# Design review: a nanobody against a DUF3471 domain from Pontibacter aydingkolensis

Two neighbouring histidines stand out on the surface this nanobody is built to cover: polar, aromatic side chains on a strand, beside a mostly greasy patch. The target is a DUF3471 domain-containing protein. The structures here are predictions, and so is every change in binding: a computational model judges each modelled interface, and nothing has been measured.

Target sequence: MRTNATQLARYAGEYQVAPKMSFIVKVNGSQLFVEAPGQDKFEVFPEAEDKLFVKVAPAQVTFEKDENGQIAKMNLHHGGRAMPAKKIN

Starting binder sequence: QVQLAESGGGLVQPGGSLRLSCSASGGFDVFDTMGWYRQAPGKQRELVASISGEDGSNTNYADSVKGRFTISRDNVEKRVYLEMNNLKPEDTAVYYCNAGFFLSSYWGQGTQVTVSS

Residues are numbered sequentially along each chain, so antibody numbering schemes don't apply. The histidines are the target's H77 and H78. Around them lie the target's M21, F23, L76 and M83, with F42, V54, A57 and A59 to one side, P37 and Q39 on a loop, and R81 as the nearby positive charge.

The binder works mainly through its third loop, CDR3. Binder F101 covers M21, F23, P37 and M83. F102 lies on F23, A59, L76 and both histidines, and its backbone hydrogen-bonds to H78. L103 fills the F42, V54, A57 and A59 side, also touching H78. Y106 packs on P37 and Q39, and its side chain hydrogen-bonds to P37's backbone. In CDR1, D32 packs on R81. This design is the first baseline.

## Trial 1: G27V + F102H + L103D + S105P

The G27V + F102H + L103D + S105P variant is thought to leave this binder far less able to bind the target. The baseline stays. G27, in CDR1, only grazes A18 and M21; the other three sites are in CDR3, where S105 offers a backbone hydrogen bond to Q39. The model finds no trustworthy placement for the variant, so its new contacts can't be read. L103D probably contributes, since it puts a negative charge among F42, V54, A57 and A59, but the four substitutions are not separated.

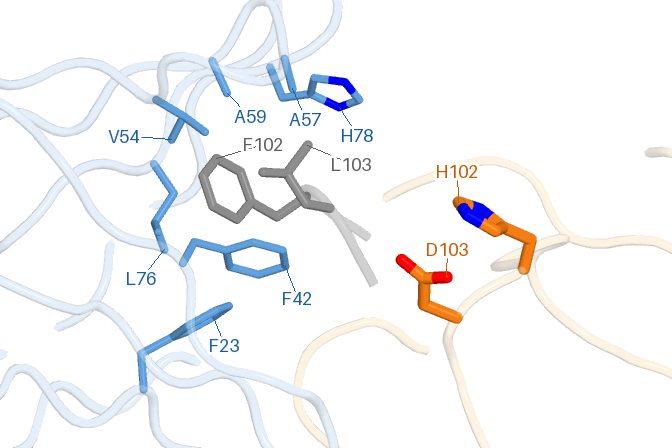
F102H and L103D laid onto the earlier design's pose, near target F23, F42, V54, A57, A59, L76 and H78; old side chains are gray, new ones orange and target residues blue. The close-ups each come from a single predicted structure, whose polar contacts are dashed; only those that persist from model to model count as bonds in the text.

## Trial 2: F101L

F101L appears beneficial to binding, by prediction, and becomes the new baseline. In CDR3, leucine keeps the contacts with F23, P37 and M83 but gives up M21. CDR1 makes up for it: F31 now packs on M21, D29 gains a backbone hydrogen bond to R81, and D32 forms a salt bridge with R81. Leucine is still nonpolar, so it suits the patch, and the CDR1 gains are the likelier source of the improvement.

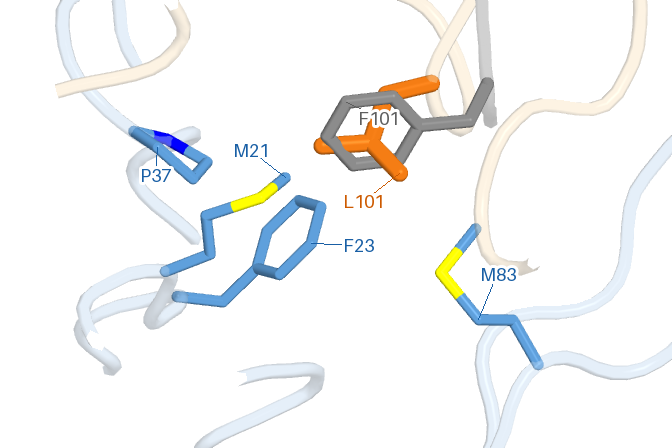
F101L beside target M21, F23, P37 and M83.

## Trial 3: D29E

The binder with D29E should bind the target about as avidly as the baseline, which is kept. D29 sits in CDR1 and reaches R81 through its backbone. With glutamate that bond disappears and no steady contact replaces it. The charge is unchanged, and the flat prediction suggests that this particular bond carries little weight.

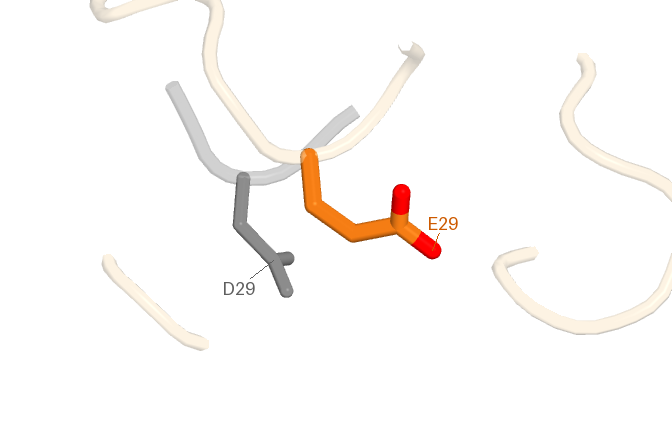
D29E, with no target residue close enough to be drawn.

## Trial 4: F31V + S104E

Against the baseline, F31V + S104E is predicted to leave the binder a much poorer binder, so nothing is carried forward. In CDR1, F31 packs on M21 and makes a backbone hydrogen bond to R81. In CDR3, S104 only brushes A36, Q39 and F42. No reliable pose emerges for the variant. Valine is smaller than phenylalanine and would cover less of M21, a plausible part of the loss, though S104E may share the blame.

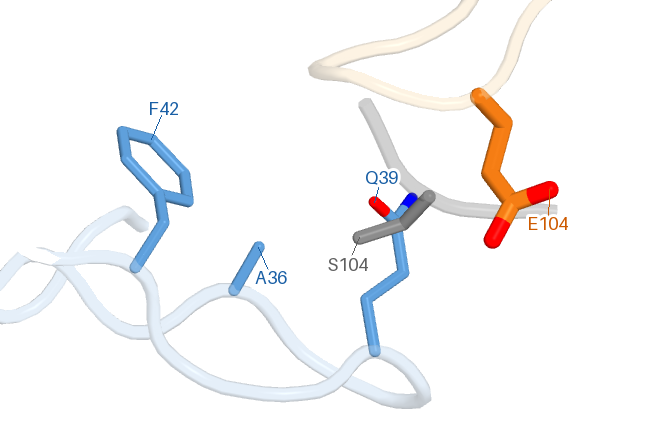
S104E near target A36, Q39 and F42.

## Trial 5: F31Y + D32S + F102D + L103M

If F31Y + D32S + F102D + L103M is introduced into the binder, binding to the target is predicted to weaken severely. The baseline is unchanged. Two CDR1 contacts are at stake, F31 on M21 and the D32 salt bridge with R81, along with the CDR3 pair F102 and L103. The modelled complex is too uncertain to show what replaces them. F102D is a likely contributor, because it swaps an aromatic ring for a negative charge beside F23, A59 and L76, but the trial can't isolate it.

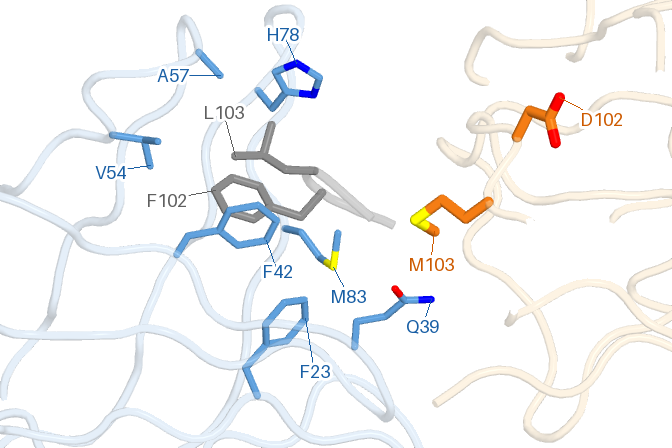
F102D and L103M laid onto the earlier design's pose, near target F23, Q39, F42, V54, A57, H78 and M83.

## Trial 6: G100K + S104V

Variant G100K + S104V is annotated, by prediction, as affinity-preserving; the baseline stays. Both sites are in CDR3. Position 100 has no steady target contact as glycine or as lysine. At 104, valine packs on A36 where serine merely brushed the loop, while D29 loses its backbone bond to R81. One extra contact with a small alanine is probably worth little.

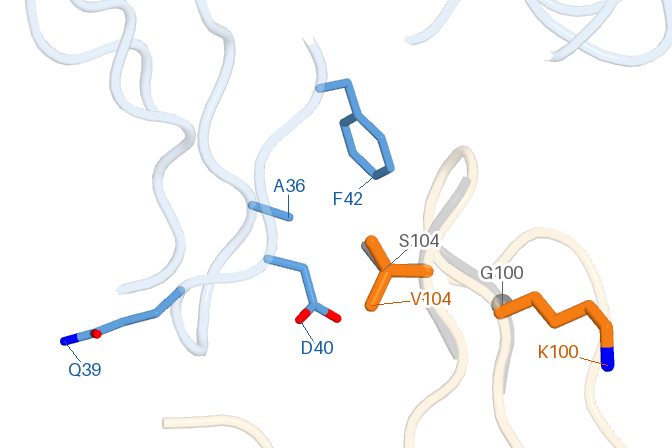
S104V and G100K near target A36, Q39, D40 and F42.

## Trial 7: F31D

The F31D variant is thought to leave this binder far less able to bind the target, and the baseline holds. This is a single substitution, so the predicted loss belongs to position 31. Phenylalanine there packs on M21 and has a backbone hydrogen bond to R81; with aspartate, the model has no dependable pose. The likely reason is that a small, charged side chain can't replace a ring against nonpolar M21, even with positive R81 nearby.

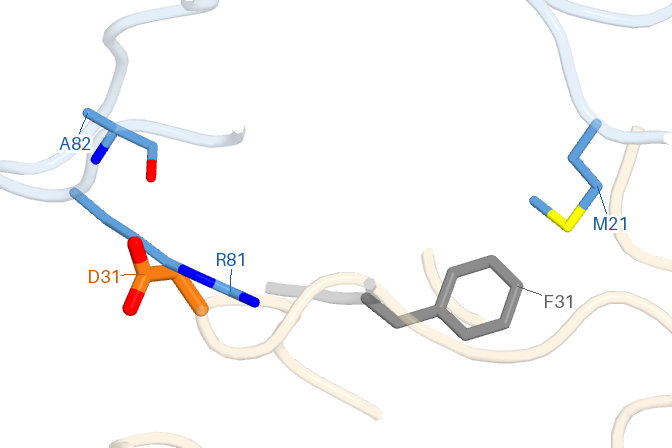
F31D laid onto the earlier design's pose, near target M21, R81 and A82.

## Trial 8: V30I + T33D + M34G + S105G

V30I + T33D + M34G + S105G appears strongly detrimental to binding, by prediction, and is not carried forward. Of the three CDR1 sites, only V30 touches the target, packing on M21; T33 and M34 have no steady contact. S105, in CDR3, gives its backbone hydrogen bond to Q39. The variant has no dependable pose. These contacts don't explain so large a loss, and no single substitution can be blamed.

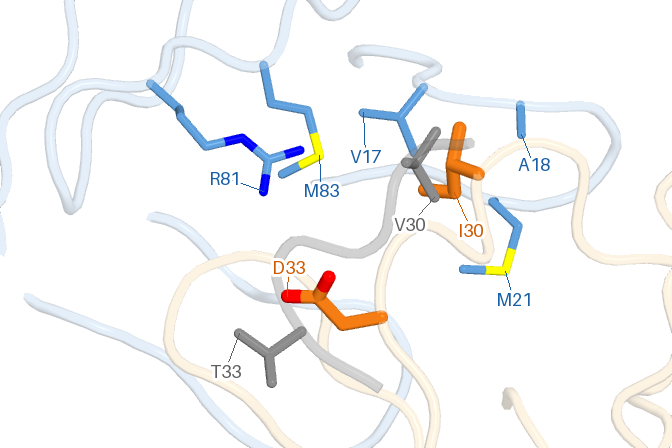
V30I and T33D near target V17, A18, M21, R81 and M83.

## Trial 9: T33E + S104A

The binder with T33E + S104A should bind the target about as avidly as the baseline, which remains in place. Position 33 in CDR1 stays clear of the target with either residue. At 104 in CDR3, alanine packs on Q39 where serine only brushed its neighbours, and the binder's F102 picks up V61. These are small nonpolar contacts, which probably explains why the prediction hardly moves.

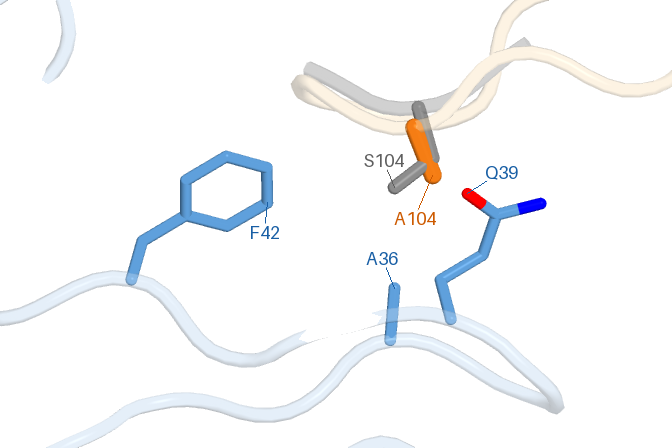
S104A near target A36, Q39 and F42.

## Trial 10: G26Y + D29K + S104N + Y106F

Against the baseline, G26Y + D29K + S104N + Y106F is predicted to leave the binder a poorer binder, so the baseline stays. There are real gains: Y26 packs on A18 and M21 and its side chain hydrogen-bonds to P19's backbone, N104 hydrogen-bonds to D40, D32 to H78, and L101 reaches M21. Against that, V2 and F31 come off M21, and F106 keeps P37 but loses Q39 and the hydrogen bond. K29 retains its backbone bond to R81, yet two positive charges so close may be a cost. The substitutions aren't separated.

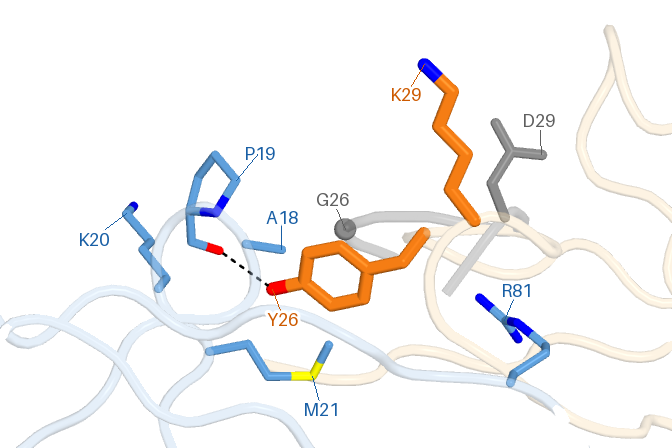
G26Y and D29K, with the old binder laid onto the new pose, near target A18, P19, K20, M21 and R81.

## Trial 11: D32E + S105Y

If D32E + S105Y is introduced into the binder, binding to the target is predicted to improve, and both substitutions enter the new baseline alongside F101L. In CDR1, E32 gives up the salt bridge with R81 and hydrogen-bonds to H78 instead. In CDR3, Y105 keeps the backbone bond to Q39. D29's backbone bond to R81 and V30's packing on M21 are lost. Glutamate's extra length may help it reach H78, but the contacts don't clearly account for the gain, and credit can't be divided.

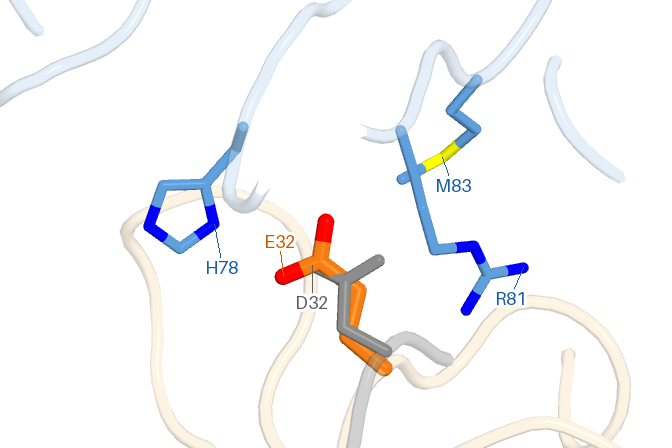
D32E near target H78, R81 and M83.

## Trial 12: G27Y + V30I + L101R + L103F

Variant G27Y + V30I + L101R + L103F is annotated, by prediction, as strongly affinity-lowering, and the baseline stays. G27 and V30 in CDR1 make only glancing contacts, while L101 and L103 in CDR3 sit firmly on the greasy surface. The model can't place the variant with confidence. L101R is a reasonable suspect, since it brings a positive charge to F23, P37 and M83, but the other three changes are not ruled out.

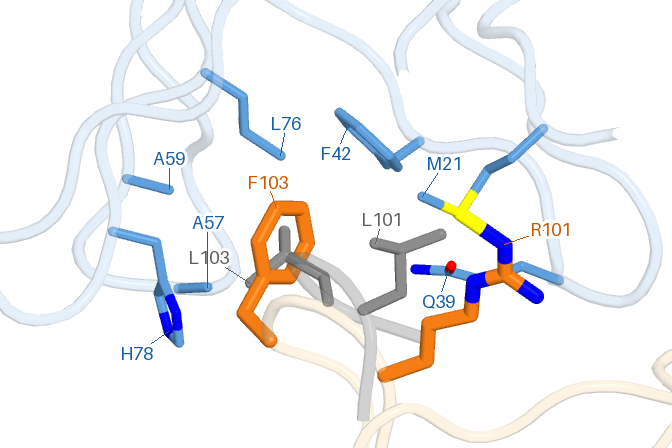
L103F and L101R near target M21, Q39, F42, A57, A59, L76 and H78.

## Trial 13: G27E + S104G

The G27E + S104G variant is thought to leave this binder far less able to bind the target, so it is dropped. In CDR1, E27 gains packing on A18 and P19; in CDR3, G104 barely meets Q39, where serine had packed. V30 regains M21 and E32 packs on H78, but V2 leaves M21. A charged glutamate against nonpolar A18 and P19 is probably a poor match. Even so, the contact changes look too small for the size of the loss.

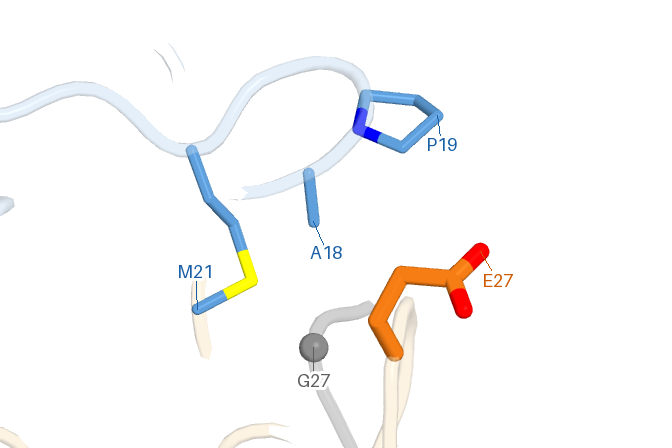
G27E near target A18, P19 and M21.

## Trial 14: G26Y + S104K + Y105Q + Y106I

G26Y + S104K + Y105Q + Y106I appears detrimental to binding, by prediction, and the baseline is kept. K104 does well on paper: it packs on A36 and P37, hydrogen-bonds to P37's backbone and forms a salt bridge with D40. Y26 packs on K20 and M21, and L101 gains M21. But Q105 loses the backbone bond to Q39, and I106 loses everything Y106 had. Isoleucine lacks tyrosine's ring and hydroxyl, so the empty position 106 is a likely part of the cost.

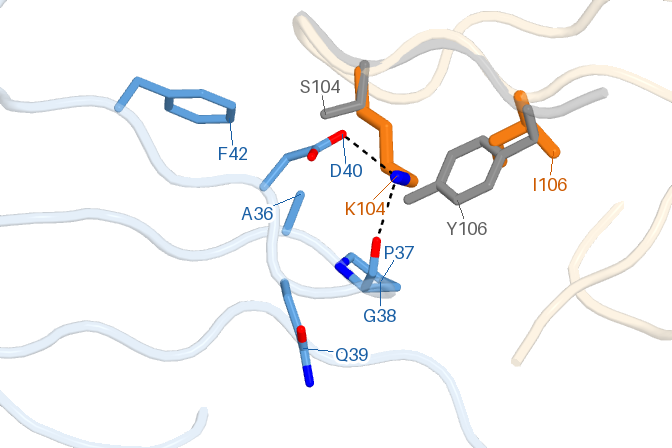
S104K and Y106I near target A36, P37, G38, Q39, D40 and F42.

## Trial 15: G100K + L101F + S104V + Y106W

The binder with G100K + L101F + S104V + Y106W should bind the target more avidly than the baseline, and all four CDR3 substitutions are carried forward. L101F restores the original phenylalanine, which now packs on V17, M21, F23, L76 and M83. V104 covers F23, A36 and Q39, W106 moves onto M21, and K100 grazes H78. V30 gains M21 and M83, and F102 gains H77. The costs are F102's contact with F23, L103's with H78, Y106's with P37 and Q39, and Y105's backbone bond to Q39. More aromatic surface over the nonpolar patch probably helps, though the four are untested apart.

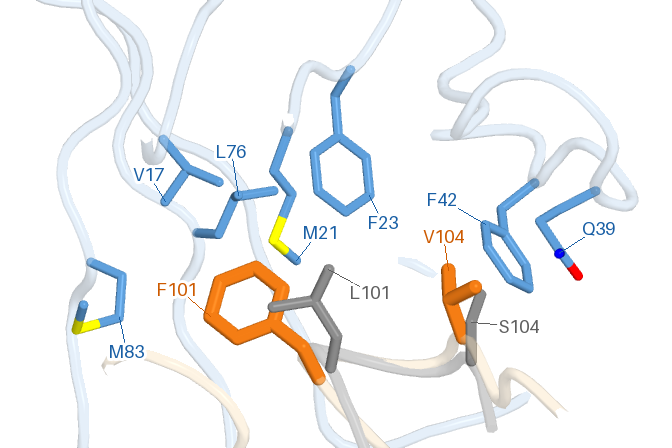
L101F and S104V near target V17, M21, F23, Q39, F42, L76 and M83.

## Trial 16: F31Y + W106F

Against the baseline, F31Y + W106F is predicted to leave the binder a poorer binder; the baseline stays. Both new residues still pack on M21, and F106 adds P37. Elsewhere L103 regains H78, but V2 and F101 lose M21, and F102 loses its backbone bond to H78. Phenylalanine is smaller than tryptophan, so thinner cover around M21 may be the reason. F31Y could also contribute.

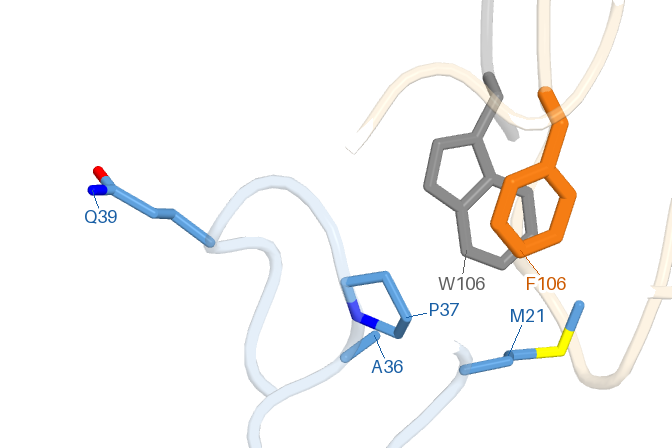
W106F near target M21, A36, P37 and Q39.

## Trial 17: V104S

If V104S is introduced into the binder, binding to the target is predicted to stay about the same, and the baseline keeps valine. Serine holds F23 but loses A36 and Q39. F102's backbone bond to H78 also goes, while V2 gains a backbone-to-backbone bond with K20 and Y105 regains its backbone bond to Q39. The gains and losses seem to balance, which suggests that valine's greasier side chain matters little here.

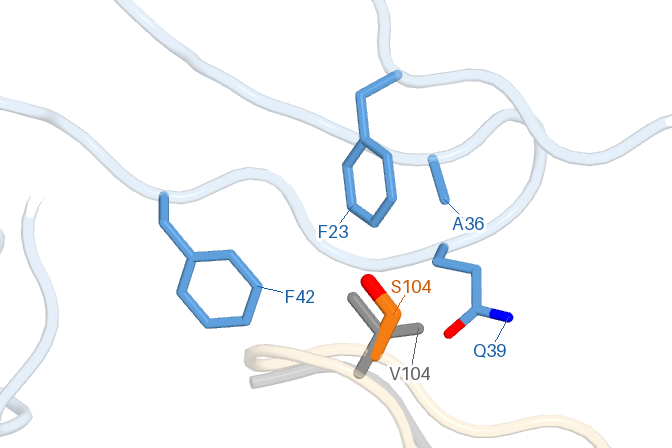
V104S near target F23, A36, Q39 and F42.

## Trial 18: K100H + F101L + Y105S + W106I

Variant K100H + F101L + Y105S + W106I is annotated, by prediction, as strongly affinity-lowering, and the baseline stays. All four sites are in CDR3. L101 keeps M21, F23 and M83 but drops V17 and L76, and I106 merely skims M21 and P37. H100 has no steady contact, and S105 only brushes D40. The hydrogen bonds to H78 from E32 and from F102's backbone both vanish, although F102 regains F23 and L103 regains H78. Losing two large aromatic side chains together is the likeliest cause, but it remains an inference.

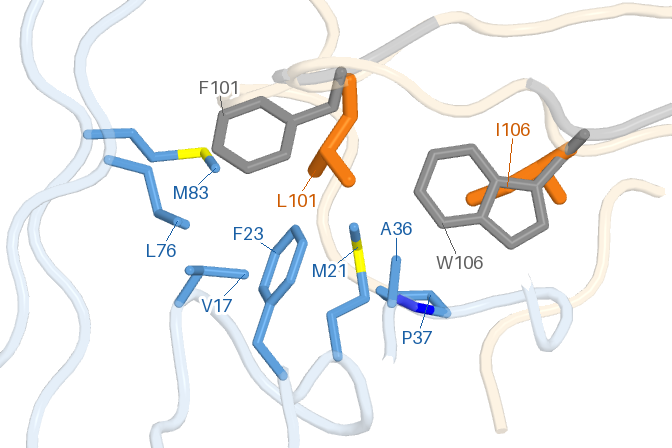
F101L and W106I near target V17, M21, F23, A36, P37, L76 and M83.

## Trial 19: F102L

The F102L variant is thought to leave this binder far less able to bind the target, and the baseline stands. As a lone substitution, it ties the predicted loss to position 102. Leucine keeps A59 and H78 and adds F42, but gives up L76, H77 and the backbone bond to H78. Nearby, F101 loses V17 and M21, and V30 loses A18. Leucine is smaller and has no aromatic ring, so it probably makes a poorer cover for the histidine pair.

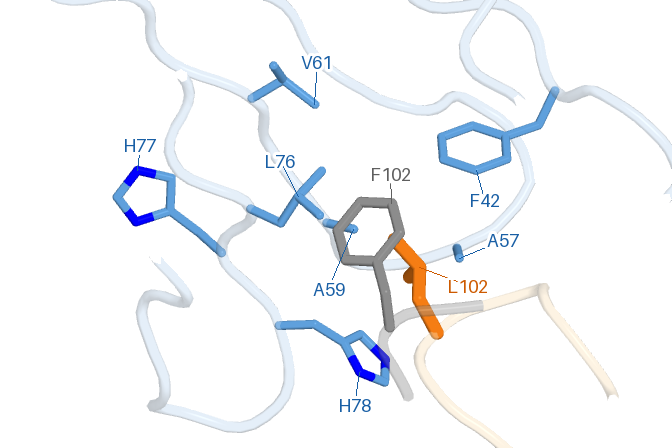
F102L near target F42, A57, A59, V61, L76, H77 and H78.

## The best design and what this target wants

The best design is the one reached in trial 15. It differs from the start by D32E, G100K, S104V, S105Y and Y106W, with F101 back in place, and is predicted to bind far better than the starting binder.

Best binder sequence: QVQLAESGGGLVQPGGSLRLSCSASGGFDVFETMGWYRQAPGKQRELVASISGEDGSNTNYADSVKGRFTISRDNVEKRVYLEMNNLKPEDTAVYYCNAKFFLVYWWGQGTQVTVSS

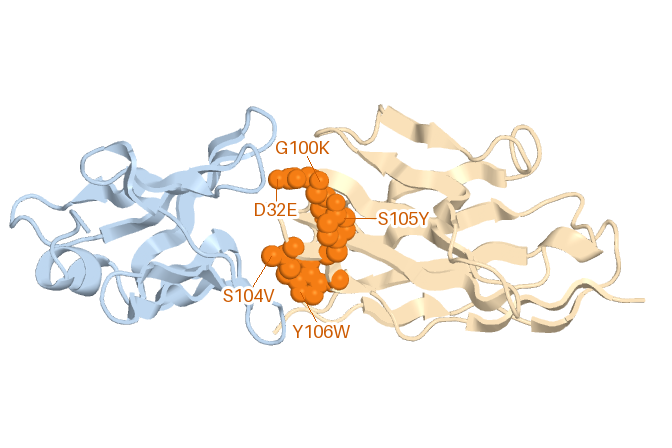
The whole final complex, with the target pale blue, the binder pale orange and the side chains that differ from the start shown as orange spheres.

The predictions favor a nonpolar, largely aromatic CDR3 set on the target's M21, F23, L76 and M83 and against its histidine pair. Binder position 102 is the clearest case: phenylalanine is favored, leucine alone costs a great deal, and histidine and aspartate appear only in failing combinations. Position 31 favors phenylalanine on M21; aspartate alone is heavily penalised, while valine and tyrosine were never tested alone.

Position 101 needs a nonpolar side chain, but which one depends on its surroundings: leucine is favored in the starting design, and phenylalanine returns in the best one alongside W106. Position 106 seems to want a large aromatic. Tryptophan belongs to the best set, while phenylalanine and isoleucine occur only in losing ones. L103 is best left alone for now, since aspartate, methionine and phenylalanine all came in failing groups.

Position 32 suits an acid, with glutamate placed to meet H78, and tyrosine at 105 arrived in that same favorable pair. Position 104 is forgiving of small side chains: valine and serine are predicted to be equivalent there in the best design. Glutamate, glycine, asparagine and lysine at 104 all came with losses, none of them isolated.

The predictions advise against putting charge into the greasy patch, trimming the aromatics that cover M21 and the histidines, and judging a variant by its number of polar contacts. Replacements for G26 and G27 also appeared only in losing combinations, so caution is sensible there, but single substitutions would be needed to settle it.